Designing a minibinder against a Lactobacillaceae minor capsid protein

The binder covered a patch of the target made up of the start of a helix near the N-terminus, an exposed loop bearing a phenylalanine, and several neighboring strands. The target was a minor capsid protein from Lactobacillaceae, possibly a single domain of it. All structures and binding effects here were model predictions, and experiments might show something different.

Target sequence: MNALKELADAINAMPDMPQKVSVGFLSADETLSIYPTKNGSVIDEDFAGNQETRLYYEVAIRTIDQQLGNAIMWSVSDFVKHLKELPSDDFRFETIETTSEPSITQADSRGFFVYTLDVALNVTSNKYKE

Starting binder sequence: NKLTEEELKQYNRRVAEILASATPAEVEIWQEFVDVFVEENVDAKSAEEYKKQLAEFVKKKLQ

The predicted pose of the binder on its target:
């Protein structure tokens, strides 16, 4: 299943984004990253082997420019709130929601700060398919 | 642009710690993350070796 890649690709296709999201943990350098968080699980399954999975991700930016970081993360939040589909051969998109608003969760001694945004994505896939 | 070998070892260690308490569903989610991350950040030859090592670790963990 390629849900993380498809979500990252959708974010990278947003118009007017000044930087790309990378799949990875947040590095010490200025980066925009997306990575899974805990508690992803199969929440429903039918007799045909169709499984609905709820996936949890965090989008995070490290930047010296607080106004830019704020603008980027609120744009991503708004994009997620209005996302209606993720095309894929591997899963059917069900829903997506933000589970937090963009917020500063830490800053370092160099004057860089981190915004984070939490996202939950529900997809259905068939456990018997290729 | 690409990660050093040492940075990749640090990522692998962090993922292994997360997988120590992971459910089977979480293992699959984190496996996708590693696969995408490696394809984007590591040269193709090193990527194959890294994925092989992680797959062996995950198999051993789930025994």
């Amino acid at each position: 299943m390629n849900a993380l890649k498809e979500l990252a690709d959708a974010i990278n296709a947003m118009p007017d984004m000044p930087q790309k999201v990378s799949v990875g943990f947040l590095s010490a350098d200025e980066t925009l990253s997306i990575y899974p968080t805990k508690n992803g699980s199969v929440i429903d399954e039918d007799f045909a082997g169709n499984q609905e999975t709820r996936l949890y991700y965090e989008v995070a930016i490290r930047t010296i420019d607080q106004q830019l970081g704020n603008a980027i993360m609120w744009s991503v939040s708004d994009f997620v709130k209005h996302l209606k589909e993720l095309p894929s051969d591997d899963f059917r998109f069900e829903t997506i929601e933000t589970t937090s608003e963009p917020s500063i969760t830490q800053a370092d001694s160099r004057g860089f700060f981190v915004y984070t945004l939490d996202v939950a994505l529900n997809v259905t896939s068939n456990k018997y398919k290729e | 642009n690409k990660l050093t070998e040492e940075e990749l070892k640090q990522y692998n260690r962090r993922v292994a710690e997360i997988l120590a308490s992971a459910t089977p569903a979480e293992v699959e989610i984190w496996q996708e993350f590693v696969d995408v991350f490696v394809e984007e950040n590591v040269d193709a030859k090193s990527a194959e070796e890294y994925k092989k090592q992680l797959a062996e670790f995950v198999k051993k963990k789930l025994q």

The binder had 63 residues in three helices. Its first helix lay against target F25, while its second ran across target L4, V23, G24 and P36. Each mutant was compared with the current lead, initially this starting design. Residues below belong to the binder unless labeled as the target's.

The first mutant was A25V+V36I+Q53E. In the second helix, A25 grazed target G40, S41 and V42, and V36 rested on target V23. Q53, in the third, had no lasting contact. The edits seemed to help predicted binding, and this became the current lead. V25 settled on target S41, I36 reached target L4 and K5 as well as V23, and E32 gained a hydrogen bond to the backbone of target K5. Slightly larger nonpolar side chains probably filled spare room, though no edit was tested alone.

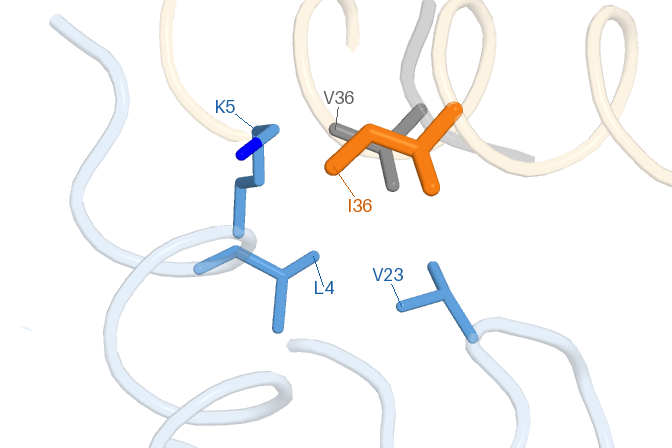
V36I beside target L4, K5 and V23, with the old side chain gray, the new one orange and target residues blue. These views use one predicted model apiece and draw its polar contacts as dashes; the text goes by what most predictions agree on, which may be fewer bonds.

In K9E+T23S+V34I, only the loop residue T23 had touched the target, brushing its G40. The edits were expected to strengthen the complex greatly, and all were carried forward. S23 still only brushed target G40, E9 and I34 stayed clear of the interface, and V15 lost its contact with target F25. The contacts did not explain the gain.

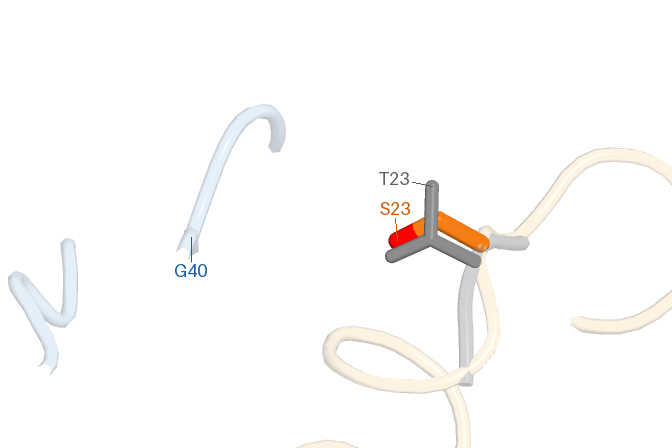
T23S near target G40.

R14I+A22E changed R14, which lay against target F25 in the first helix, and A22, a loop residue away from the target. Predicted affinity was much higher, making this the current lead. I14 kept the contact with target F25, joined by R13 and by Q10, which also hydrogen-bonded to its backbone. Y11 and I18 stopped packing on that ring, E26 lost its hydrogen bond to the backbone of target N39, and E22 made no contact. The first helix appeared to have found a better seat, perhaps because isoleucine suited an aromatic neighbor.

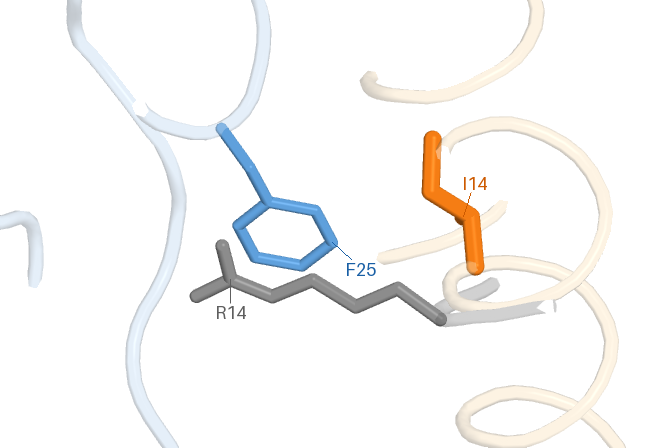
R14I at target F25, with the old binder laid onto the new pose.

E17K+I36W altered E17, which formed a salt bridge with target K38, and I36, which sat on target L4, K5 and V23. In terms of predicted binding, this was a long step backward. K17 lost the bridge, as expected of two positive charges. W36 additionally reached target A8, but E40 lost its packing on target S22 and its hydrogen bond to the backbone of target V23. The bulky ring may have pushed this end of the helix away.

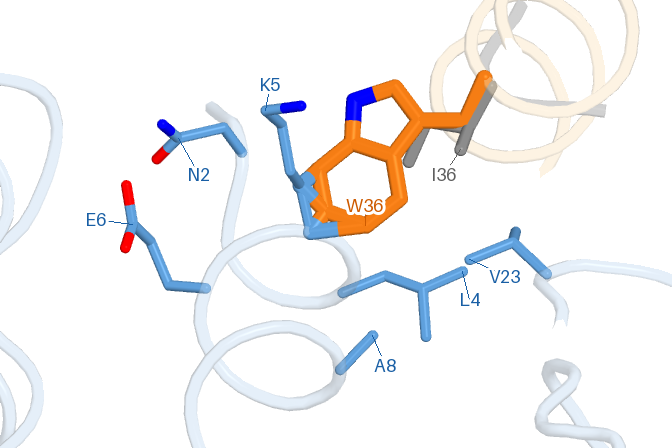
I36W among target L4, K5, A8 and V23.

R13I+V25N replaced R13, on target F25, and V25, on target S41 and V42. With these edits, the modelled interaction was badly undermined. I13 still met target F25, but N25 only skimmed the strand and its surroundings. A polar amide was probably a poor substitute for valine's compact, nonpolar surface.

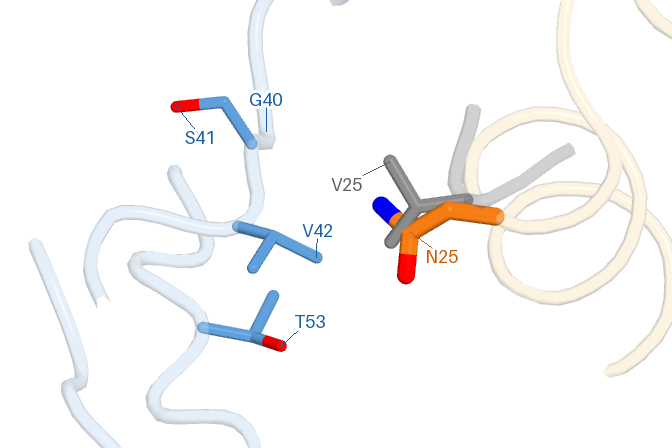
V25N near target G40, S41, V42 and T53.

F33M+E40F changed the middle and far end of the second helix. F33 nestled among target L4, V23, G24, F25, Y35 and P36, while E40 touched target S22 and V23 and hydrogen-bonded to the latter's backbone. The pair seemed to hurt predicted binding severely. M33 lost target V23, and F40 made no lasting contact. Methionine probably filled the site less well, and phenylalanine could not replace glutamate's hydrogen bond.

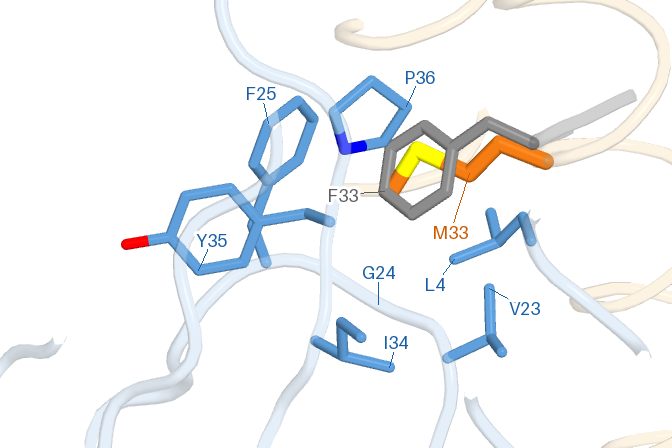
F33M among target L4, V23, G24, F25, Y35 and P36.

I14V+E28A shortened I14, on target F25, and E28, which grazed target M1. The edits were expected to weaken the complex. V14 still touched the ring, and A28 touched nothing on the target. A little lost surface at either position could have been responsible.

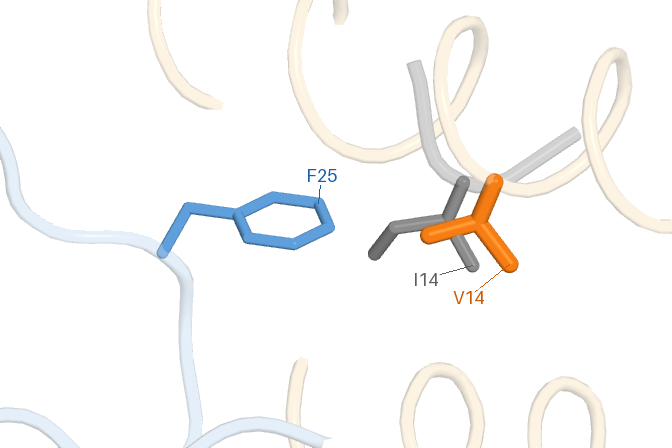
I14V against target F25.

R13K+V25E+V38I revisited R13, on target F25, and V25, on target S41 and V42, along with V38, which was off the interface. Predicted affinity was lower than the current lead's. K13 kept its contact and I38 made none, while E25 only brushed target V42 and Q51. As with asparagine, a polar side chain at position 25 seemed to pack poorly.

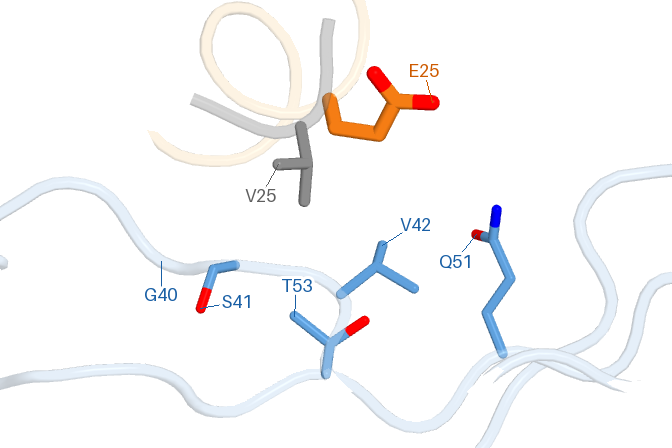
V25E near target S41, V42 and Q51.

R13S+W30I shrank two residues that lay against target F25, of which W30 also touched target P36. For predicted binding, this was a major setback. No reliable arrangement of the complex emerged, so new contacts could not be read. Removing so much surface around target F25 was a plausible cause.

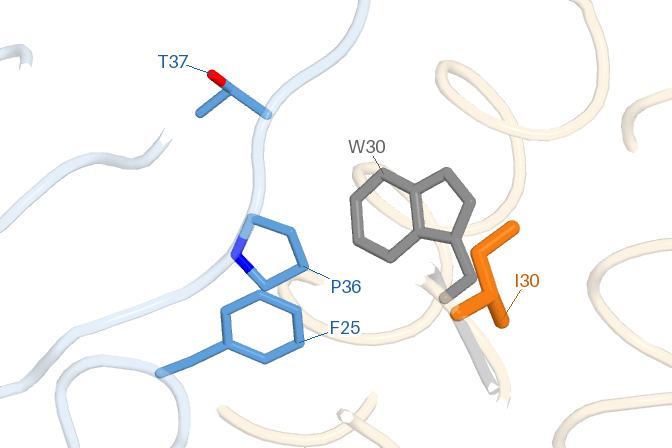
W30I with target F25, P36 and T37.

In E26R+E32Q, the old E26 just reached target G40. E32 lay against target N2 and L4 and hydrogen-bonded to the backbone of target A3, L4 and K5. The edits sharply undermined the modelled interaction. Q32 lost those bonds and merely grazed target M1 and N2. R26 met target N39, while V25 left target S41 and E40 left target S22. The start of a helix exposes backbone NH groups and a partial positive charge, which probably favored glutamate over its neutral amide.

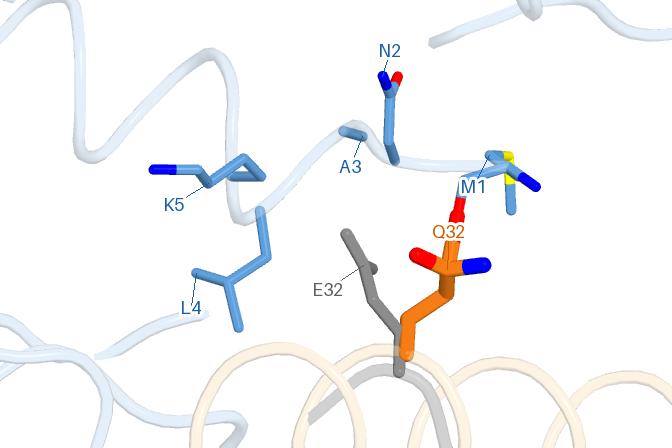
E32Q beside target M1, N2, A3, L4 and K5.

R13E+F33I+F37A replaced R13 on target F25, F33 at the center of the patch, and F37 on target G24. The combination seemed very harmful to predicted binding, and the binder had no dependable placement. Glycine leaves backbone exposed for a flat ring to cover, so losing both phenylalanines may have left a hollow over target G24.

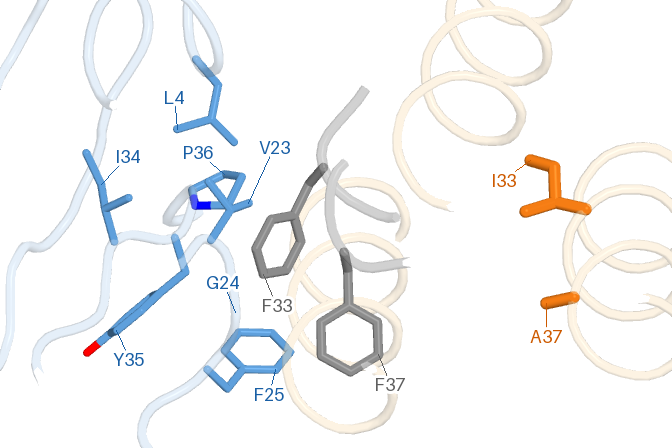
F33I and F37A near target V23, G24, F25 and P36, with the mutant laid onto the earlier design's pose.

Q10E+R13E+E40Q altered Q10 and R13, both on target F25, and E40, on target S22 and V23. Q10 and E40 also hydrogen-bonded to the target backbone. The edits were expected to weaken the complex considerably. E10, E13 and I14 all lost target F25, which F57 now touched instead. Q40 lost the hydrogen bond, and I29 left target G40. Added negative charge may have unseated the first helix while the far end of the second loosened.

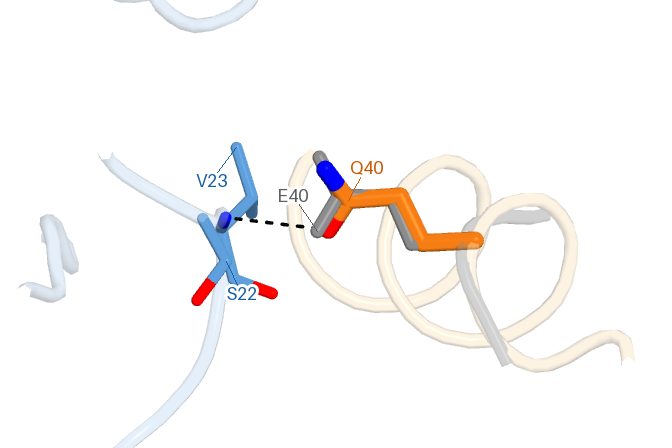
E40Q near target S22 and V23.

R13F+E26D+I29E changed R13 on target F25, E26 at the edge of target G40, and I29, which rested on target P36, G40 and L55. Predicted affinity was far lower. F13 kept its contact, and D26 met target N39 and hydrogen-bonded to the backbone of target G40. E29 left its nonpolar site and hydrogen-bonded to target Y57 and the backbone of target A3 and L4. Meanwhile V25 came off the strand and E32 lost its bond to target K5. The new hydrogen bonds apparently did not repay the lost packing.

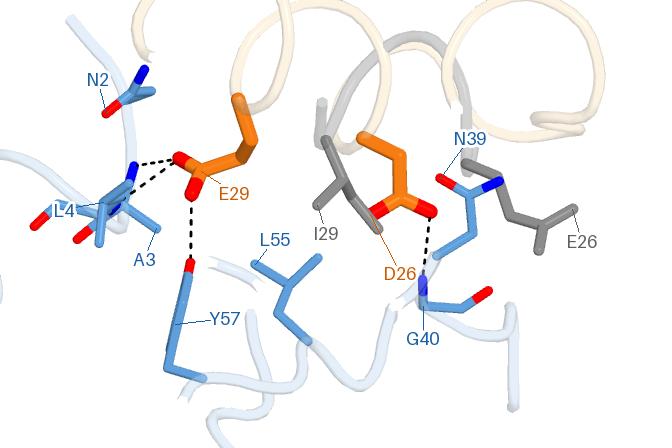
I29E and E26D near target N2, A3, L4, N39, G40, L55 and Y57.

Q10E+V25Q replaced Q10, which touched target F25 and bonded to its backbone, and V25, on target S41 and V42. In predicted binding, it fell well behind the current lead. E10 preserved both interactions this time, while Q25 held only target V42. Poorer packing at position 25 fitted the earlier mutants, though the new charge could also have contributed.

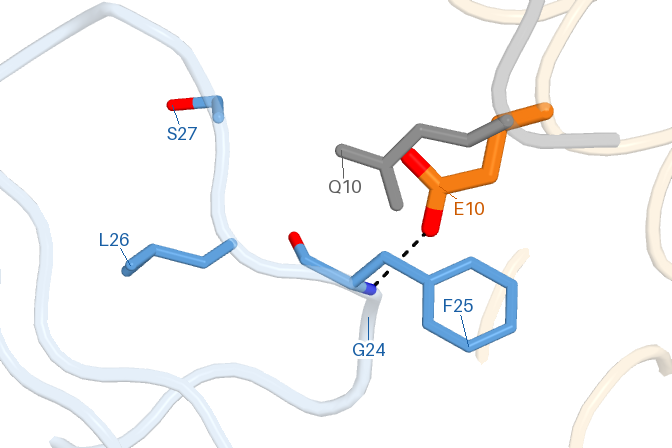
Q10E beside target G24, F25, L26 and S27.

W30Y+F33I+I36Q changed the second helix's nonpolar face: W30 on target F25 and P36, F33 in the center, and I36 on target L4, K5 and V23. The modelled interaction was heavily undermined, and its geometry was too uncertain to interpret. Smaller or more polar side chains probably left this face a poor match.

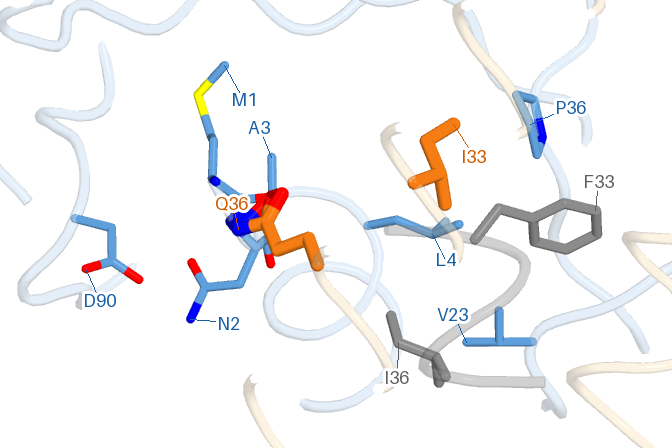
F33I and I36Q with target L4, V23 and P36.

E26T+F37Y altered E26, which skimmed target G40, and F37, which covered target G24. The pair seemed to hurt predicted binding greatly. Y37 stayed on target G24, and T26 met target N39 and bonded to the backbone of target G40. However, V25 lost the strand and I29 lost target G40. Every replacement at position 26 had reached target N39 while V25 lost packing, suggesting an unfavorable shift of the helix.

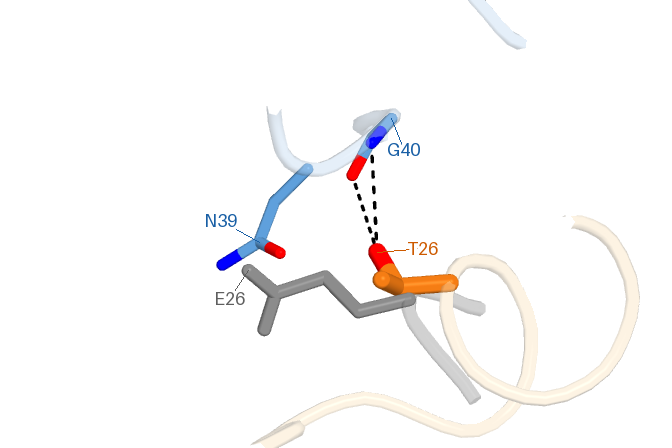
E26T beside target N39 and G40.

R13N+E32Y+I36E replaced R13 on target F25, E32 at the start of the target helix, and I36 on target L4, K5 and V23. The edits were expected to weaken the complex drastically, and no trustworthy pose was found. Tyrosine probably could not cap the helix as glutamate had, and position 36 now offered charge to a largely nonpolar surface.

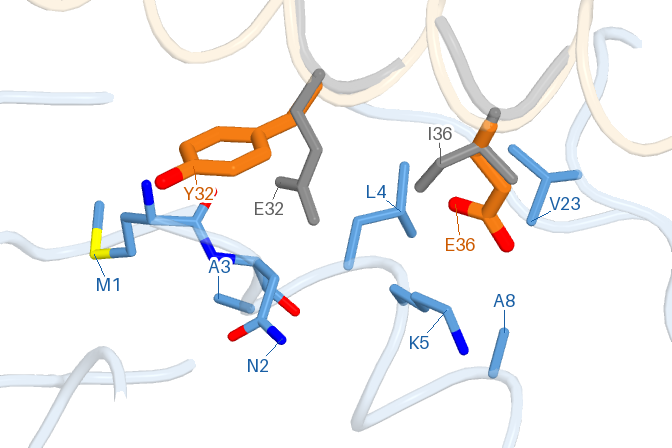
E32Y and I36E near target A3, L4, K5 and V23, with the mutant laid onto the earlier design's pose.

I29Y+E32H+F33V changed I29 on target P36, G40 and L55, the helix-capping E32, and the central F33. Predicted affinity was much lower, and the binder's position was unresolved. Crowding at 29, lost charge at 32 and a cavity at 33 were all possible causes.

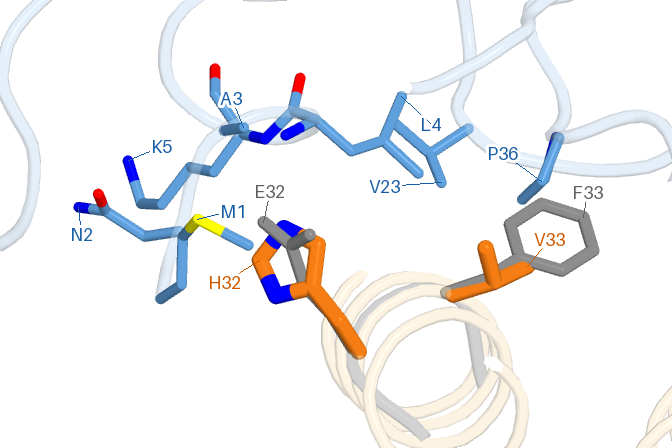
F33V and E32H near target A3, L4, K5, V23 and P36, with the mutant laid onto the earlier design's pose.

The best design overall was the third mutant, carrying K9E+R14I+A22E+T23S+A25V+V34I+V36I+Q53E. It was predicted to bind far better than the start, with a confidently modelled interface.

Final binder sequence: NKLTEEELEQYNRIVAEILASESPVEVEIWQEFIDIFVEENVDAKSAEEYKKELAEFVKKKLQ

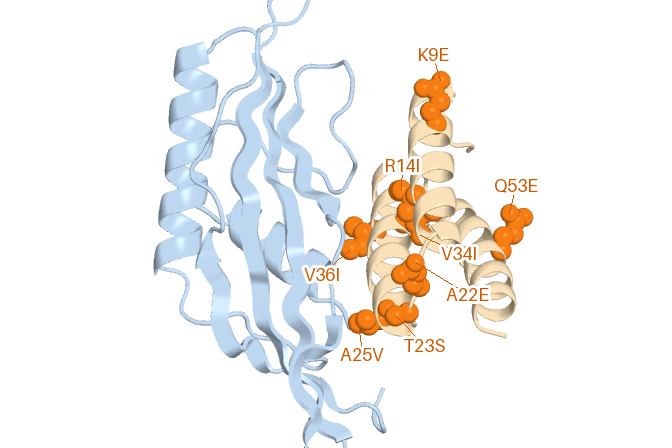
The whole final complex, with the target pale blue, the binder pale orange and side chains that differ from the start as orange spheres.

The predictions favored a continuous nonpolar face on the binder's second helix. Aromatic W30, F33 and F37 covered the surface around target G24, F25 and P36. Medium-sized branched side chains flanked them: V25 on target S41 and V42, I29 on target P36 and L55, and I36 on target L4 and V23. From the first helix, Q10, R13 and I14 gathered around target F25.

The favored acidic groups each had a specific partner: E32 at the start of the target helix, E40 at the backbone of target V23, and E17 at target K38. The predictions argued against neutralizing or reversing these charges, shrinking the aromatics, placing polar residues at 25, 29 or 36, putting tryptophan at 36, and trading packing for new contacts at 26. Because edits always came in groups, each of these preferences remained an inference.